Client: The site on TsaE, a tRNA threonylcarbamoyladenosine biosynthesis protein from an Actinomycetes bacterium, mixes oily side chains with charged ones. How can an 86-residue minibinder bury the first kind without depriving the second of partners?

The target is: MNTTMSFRTTSLGETHAFGEAVSELMNPGMTIVLVGGLGAGKTAFTQGVAKGLGIESRVTSPTFTMVATYDVDGRRGIRTLLHADLYRVGSGIEADDLAIGELVEEGAVAMVEWGDVAPDVLGGDQVFVHIETGSEDDERIFHFVDTDDIFNGGLISAAFERWGQS

The starting binder is: HKKKKKEKILEMEIEITSPDGEEYDFIFTLYIYKEDRPLIKKLFQVLFKLFSGKDLTPEEFKKLIKELEEIMKELEERYEEREKKQ

Computed backbone of the complex, before any changes:
């Protein structure tokens, strides 16, 4: 299959709005793995998703604490938004100790920055979003990526199918 | 400073190759209003079906493309109607 799905934003507000729109597709057990350089917009996108889930709290990247959780009003069965940043994680064992997969199994949705370092331990139906800066200052390009090469083909594709059905 | 609260403009470029090898390239401007959230959700659902599509038949693919085009047209019509009221 030869498909490309990308979305371009030109401001922080558009990135927030994009995240809010994506939140409408999320159900318990879904995980977005965010890949992109420092300052690429991973946290801004997450802030938009959080807004779409009705979270009024300040959402900041948990780079030093690694994991933050936020209560959700049970929208579509979601009880918790888990926001993780694996930038400082050195191994899959360290990532597994964060218990992200357990929270996702209990009804969380997860937004995992730098999660491509330990995809096997994150759990849930995972979708990878690669974020690039564009030619303009606030321009961002979000690529929803089929990553069959990371997992023995089919697992990532099954997640895409379930996301399309939500 | 007070202005009408609308969500932001999102420009989308969507590249799709059919099972028969035909290429589609859509450039679409999405205006995110609260009233449009159900339709925007449907737009993303159709997009994910097109991109997740294991073994879509040409018939299923064409149906999804028509659905995508209808949603994009409806969103554009809503935008134009709102602009006329300003």
């Amino acid at each position: 299959m030869n498909t490309t799905m990308s979305f371009r934003t030109t401001s922080l507000g558009e990135t927030h709005a994009f995240g809010e729109a994506v939140s409408e597709l999320m159900n318990p057990g879904m995980t977005i793995v965010l890949v992109g350089g420092l300052g690429a917009g991973k946290t801004a996108f997450t802030q938009g998703v959080a807004k779409g889930l009705g979270i009024e709290s300040r959402v900041t990247s948990p780079t030093f604490t690694m994991v933050a959780t936020y209560d959700v009003d049970g929208r579509r069965g979601i009880r918790t938004l888990l926001h993780a940043d694996l930038y400082r994680v050195g191994s899959g064992i360290e990532a597994d100790d964060l218990a992200i997969g357990e929270l996702v199994e209990e009804g969380a949705v997860a937004m995992v920055e730098w999660g491509d370092v330990a995809p096997d331990v994150l759990g849930g139906d995972q979708v990878f979003v690669h974020i690039e800066t564009g030619s303009e200052d606030d321009e961002r390009i979000f690529h929803f990526v089929d990553t069959d090469d990371i997992f023995n083909g089919g697992l990532i594709s099954a997640a895409f199918e379930r996301w399309g059905q939500s | 400073h007070k202005k009408k609260k609308k969500e932001k403009i999102l420009e989308m470029e969507i590249e799709i190759t059919s099972p028969d090898g035909e290429e589609y390239d859509f450039i679409f401007t999405l205006y995110i209003y609260k009233e449009d959230r159900p339709l925007i959700k449907k737009l993303f659902q159709v997009l994910f079906k097109l991109f997740s599509g294991k073994d879509l038949t040409p018939e299923e693919f064409k149906k999804l493309i028509k659905e995508l085009e209808e949603i994009m047209k409806e969103l554009e019509e809503r935008y134009e109607e709102r602009e006329k009221k300003q």

Consultant: The structures and effects here come from computation, so they are plausible but unconfirmed by measurement. The starting binder, our first incumbent, has no reliable placement on the target.

Client: What does E13V/I14T/K41I do to the binder?

Consultant: Predicted affinity falls. It removes charges from the first strand and first helix and makes strand position 14 more polar. Neither version docks convincingly, so contacts cannot say why.

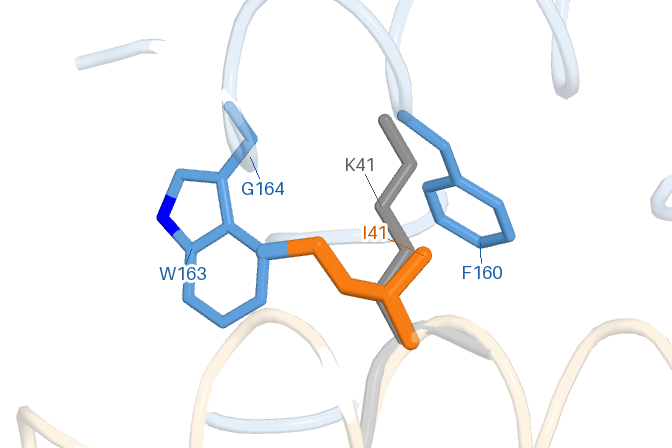
K41I near target F160, W163 and G164, with the old binder overlaid on the new pose; close-ups show old side chains gray, new ones orange and target residues blue. Only one of the repeated predictions is pictured each time, with dashes for its possible hydrogen bonds; the text goes by what most predictions agree on, which may be fewer bonds.

Client: And I9V/K41Q/F48L/F51I?

Consultant: That candidate is computed to be unfavorable. It shortens a strand side chain and strips a charge and two rings from the first helix, with no trustworthy pose to interpret.

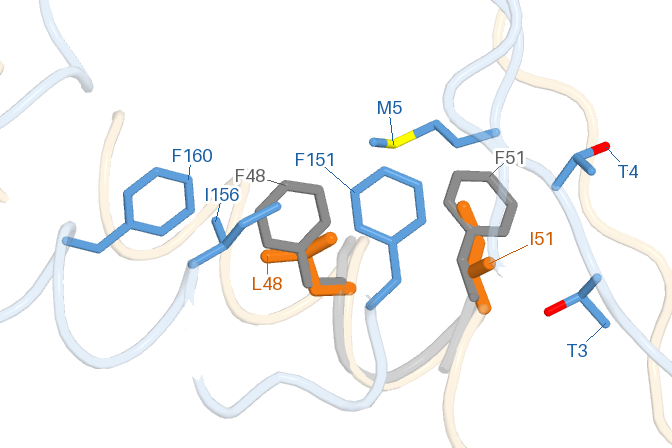
F51I and F48L near target T3, M5, F151 and F160, with the old binder overlaid on the new pose.

Client: What about K8R/L10Y/L47F?

Consultant: Predicted affinity is lower. Larger side chains in a loop, the strand and the helix leave the placement unresolved. The starting binder stays.

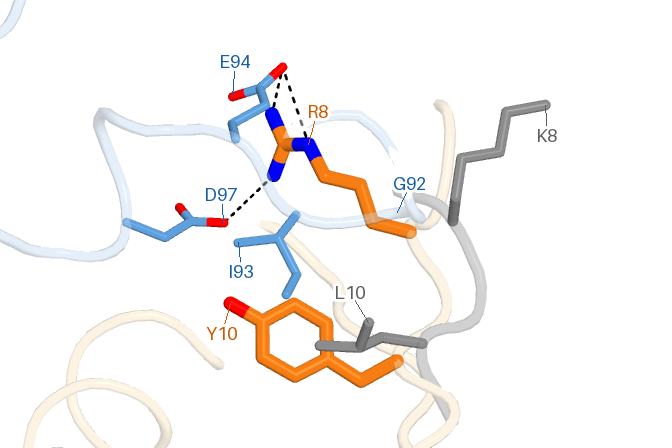
L10Y and K8R near target I93, E94 and D97, with the old binder overlaid on the new pose.

Client: How does I9S/E15N/S18G/I32L fare?

Consultant: Predicted affinity rises sharply, and this becomes the incumbent. A defined pose appears. On the binder's first strand, N15 pairs backbone to backbone with target T4 and makes a further hydrogen bond to it. The backbone of S9 bonds to target E14, while G18 only grazes target M1. Loop residue L32 rests on target A17. Strand pairing plausibly anchors the binder, though no single substitution can take the credit.

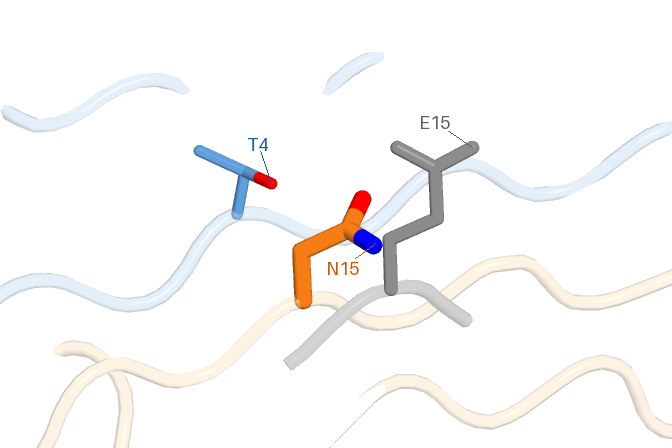
E15N beside target T4.

Client: From there, I14F/N15T/F48R/F61W?

Consultant: Predicted affinity falls steeply, and the pose becomes uncertain. In the incumbent, I14 touches target M5, N15 bonds to target T4, and F61 in the second helix brushes target M1. F48 lies against target M5, L25 and F144, so putting a charge among those oily groups is one likely cost.

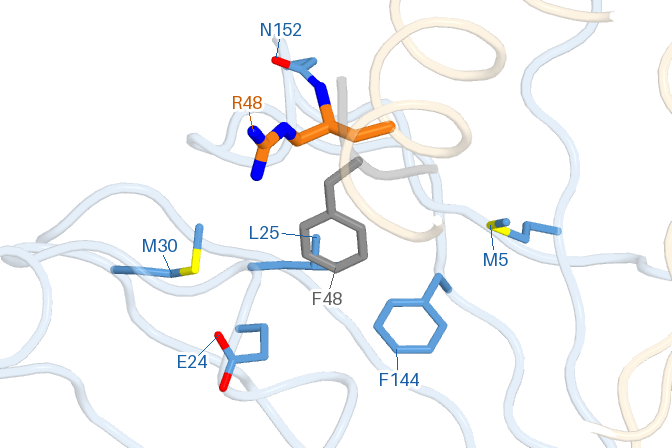
F48R with target M5, E24, L25, M30 and F144.

Client: What about K41F alone?

Consultant: It is computed to be strongly unfavorable. Binder K41 lies against target E24, near the like charge of target R76. Phenylalanine removes that repulsion, yet no dependable pose remains. A bulky ring may fit poorly on this charged patch.

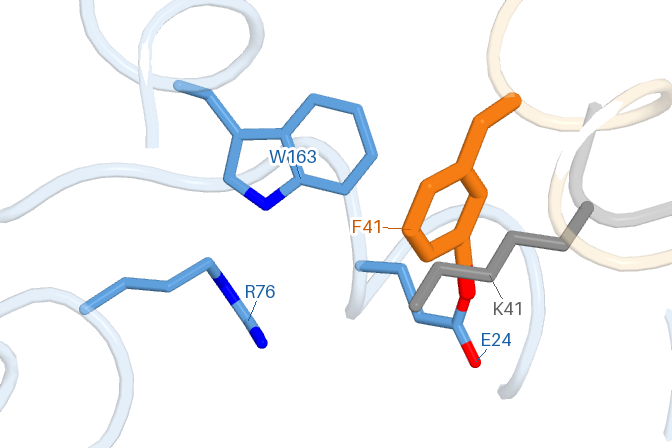
K41F with target E24, R76 and W163.

Client: And I16Q/F48V/K54H?

Consultant: Predicted affinity is much lower, with no settled pose. Each replaces a contacting residue: strand I16 on target T3, helix F48 in the oily patch, and loop K54, which forms a salt bridge with target D148. Their shares cannot be separated.

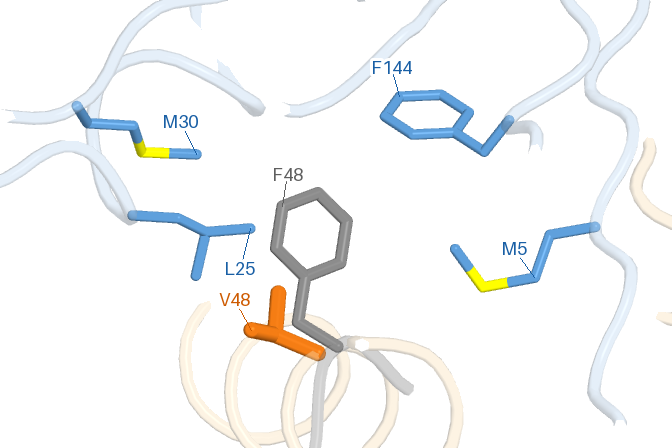
F48V overlaid on the earlier pose, with target M5, L25, M30 and F144.

Client: Does reversing a charge with E13R matter?

Consultant: Predicted affinity is essentially unchanged, so the incumbent stays. Either residue pairs its backbone with target S6, and arginine adds contact with target W163 to no evident benefit. This strand position seems to work through its backbone.

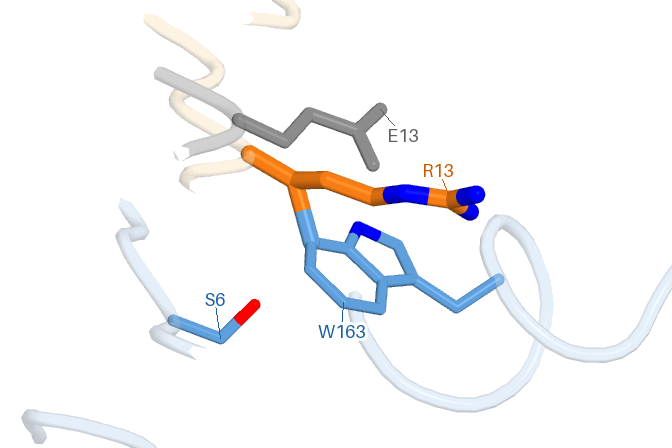
E13R with target S6 and W163.

Client: What happens with S9N/F44H/F48L?

Consultant: There is a large fall in predicted affinity, and the placement is lost. The candidate alters S9, which bonds to target E14, and both helix rings at 44 and 48. Binder F44 sits among target F7, F18, A21 and L25, where polar histidine would probably be poorly accommodated, though that substitution is not isolated.

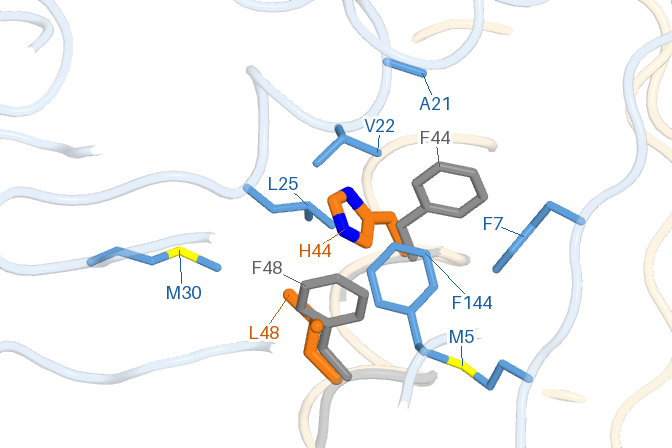
F44H and F48L overlaid on the earlier pose, with target M5, F7, A21, L25 and F144.

Client: And S52K?

Consultant: It is computed to be favorable and is carried forward. Serine, late in the first helix, has no lasting target contact. Lysine forms a salt bridge with target D146 and a hydrogen bond to the backbone of target Q126. Its length and positive charge apparently reach partners that serine cannot.

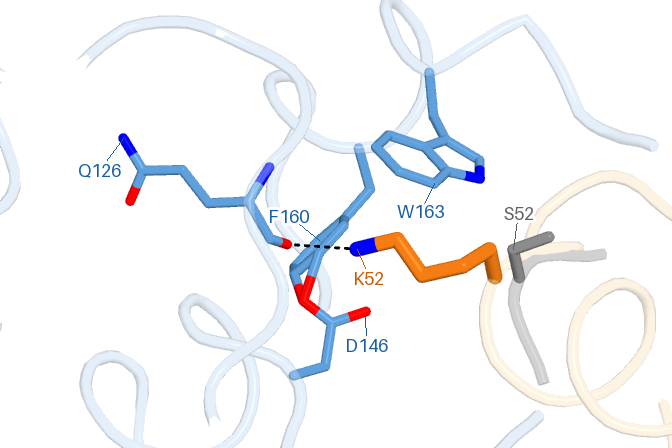
S52K with target Q126, D146, F160 and W163.

Client: How about M12V/R37F/Q45R?

Consultant: Predicted affinity is lower. Strand position 12 touches target F7 as either methionine or valine. In the helix, however, F37 loses the arginine's salt bridge with target E20, and R45 loses the glutamine's contact with target L25. Those losses are the likelier explanation.

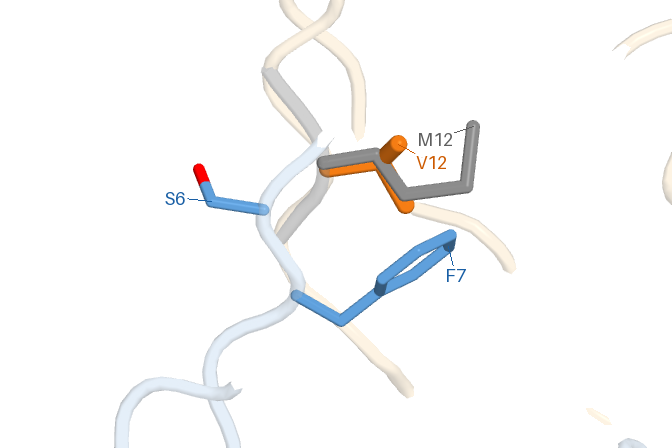
M12V with target S6 and F7.

Client: What does F51I do by itself?

Consultant: Predicted affinity falls substantially. Isoleucine at this helix position keeps the ring's contacts with target T3, M5, F144, V145 and D146, but misses V127. Binder N15 also loses a hydrogen bond to target T4, and K41 a salt bridge with target E24. New contacts, including binder E13 with target R162 and W163, do not compensate. The ring probably fills this pocket better and steadies the wider interface.

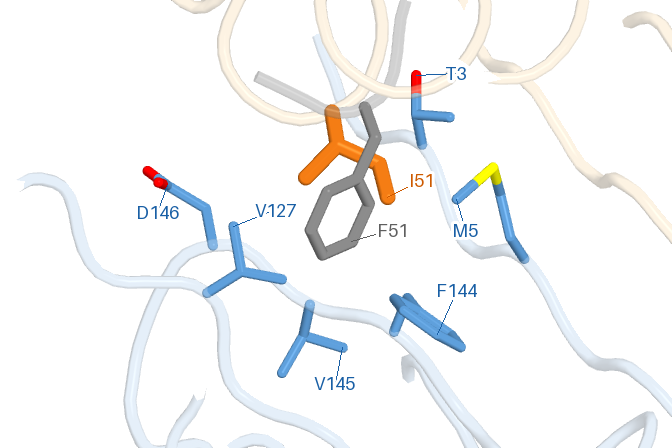
F51I with target T3, M5, V127, F144, V145 and D146.

Client: And L10A/K41G/F48L?

Consultant: Predicted affinity rises, making this the incumbent. Binder A10 touches target F7 as well as the F18 that leucine reached. F48, which in the preceding incumbent only skims target M30, gives way to a leucine lying against both L25 and M30. G41 gives up the salt bridge with target E24, but binder Q45 gains a hydrogen bond to that residue's backbone.

Other contacts shift too: binder L32 gains target F18 while F44 loses it. Smaller side chains may let the surfaces settle together. F48L also appears in two unfavorable combinations, so the gain belongs to this set as a whole.

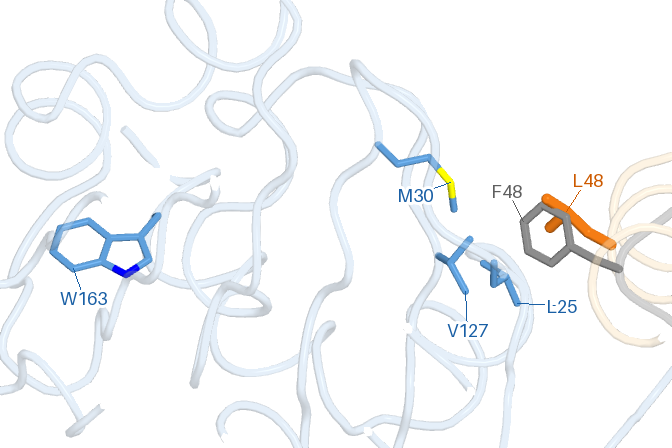
F48L with target L25, M30, V127 and W163.

Client: What about A10D/R37I/K52N?

Consultant: That is computed to be highly unfavorable, leaving no clear pose. Aspartate puts a charge where alanine meets target F7 and F18. The candidate also removes the charges behind two salt bridges: binder R37 with target E20, and binder K52, now with target D125. Any of these could contribute.

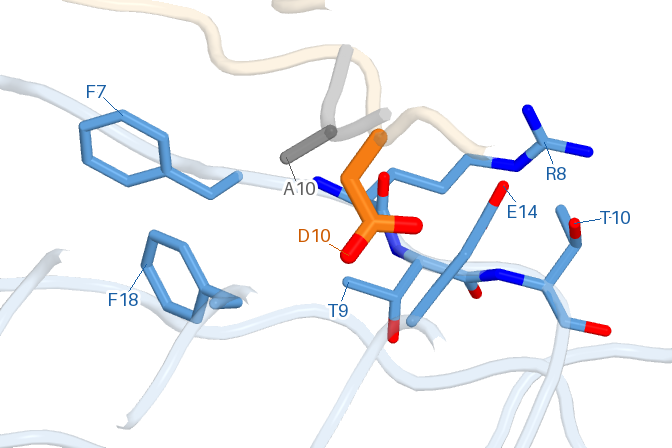
A10D overlaid on the earlier pose, with target F7, R8, E14 and F18.

Client: And L56Q?

Consultant: Predicted affinity is far lower, and the docking becomes unreliable. This binder loop leucine rests on target M1. Polar glutamine may weaken that hydrophobic contact or disturb the binder's own packing.

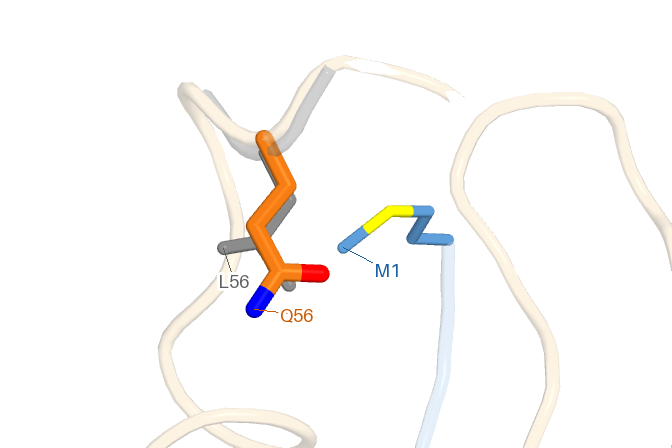
L56Q overlaid on the earlier pose, with target M1.

Client: How does the isomer swap L48I fare?

Consultant: Predicted affinity falls a long way. Leucine touches target L25 and M30, whereas isoleucine meets target I156, S157 and F160, and binder R37 loses its salt bridge with target E20. That suggests a shifted pose, perhaps because branching next to the backbone fits this helix position badly.

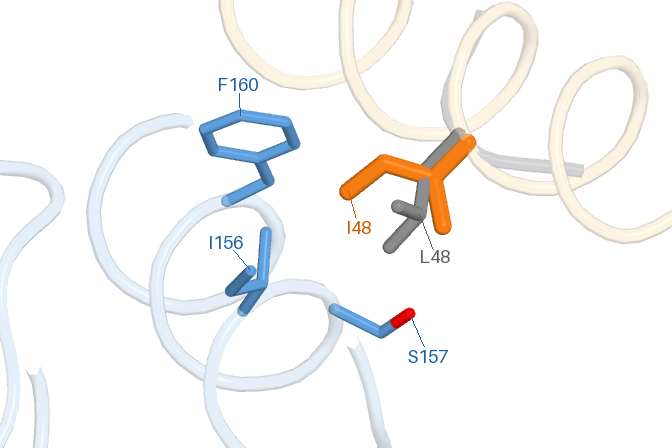
L48I with target I156, S157 and F160, with the old binder overlaid on the new pose.

Client: What about A10E/I16V/K34E/F51Y?

Consultant: The set is computed to be very unfavorable, with no credible pose. K34E removes a repulsion between the binder's helix and target K51. But position 10 brings a charge to target F7 and F18, position 16 shrinks beside target T3, and position 51 adds a hydroxyl near target M5 and F144. The cause cannot be pinned on one.

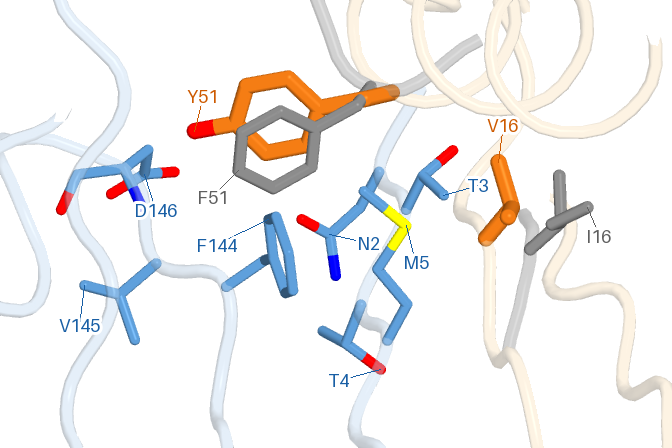
F51Y and I16V overlaid on the earlier pose, with target T3, M5, F144 and D146.

Client: And L32F?

Consultant: Predicted affinity stays about level, and leucine is retained. The ring keeps target A17 and F18 and adds A21, while binder A10 loses target F7. The exchanges may cancel.

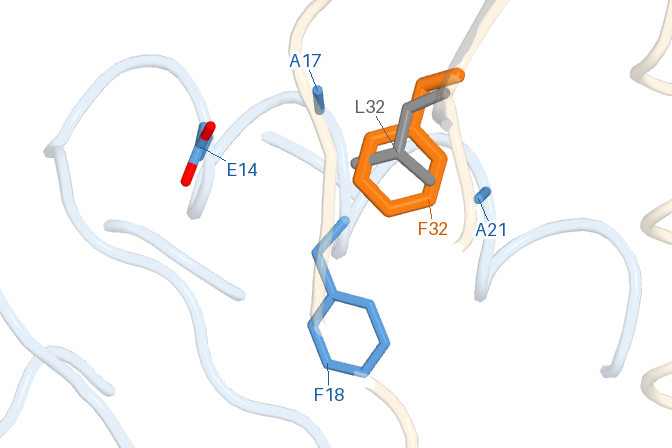
L32F with target E14, A17, F18 and A21.

Client: Which design comes out best?

Consultant: The one carrying I9S/L10A/E15N/S18G/I32L/K41G/F48L/S52K. Its predicted affinity is far higher than at the start, and its interface is modelled with confidence.

Its sequence is: HKKKKKEKSAEMEINITGPDGEEYDFIFTLYLYKEDRPLIGKLFQVLLKLFKGKDLTPEEFKKLIKELEEIMKELEERYEEREKKQ

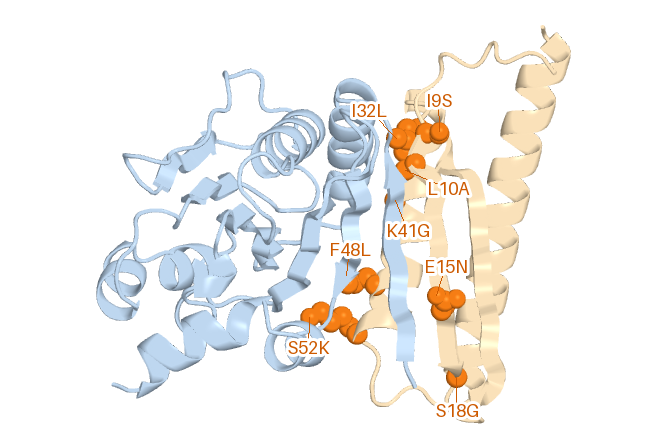
The final complex, with the target pale blue, the binder pale orange and side chains that differ from the start as orange spheres.

Client: So what does this target want from a binder?

Consultant: The predictions favor a paired strand beside a hydrophobic helix face. Binder E11, E13, N15 and T17 pair their backbones with target R8, S6, T4 and N2, and position 13 accepts either charge. On the helix, they favor F44 against target F7, A21, V22 and L25, leucine at 48 against target L25 and M30, and phenylalanine at 51 against target M5 and F144.

Around that core, they favor leucine at 56 on target M1, leucine or phenylalanine at 32, and positive charges at the rim: lysine at 52 near target D125 and D146, and probably arginine at 37 for target E20. Small residues at 10 and 41 work in combination with L48.

The clearest things to avoid are phenylalanine at 41, isoleucine at 48 or 51, and glutamine at 56. Acidic residues at 10, histidine at 44 and arginine at 48 also look risky, though that evidence comes only from combined substitutions.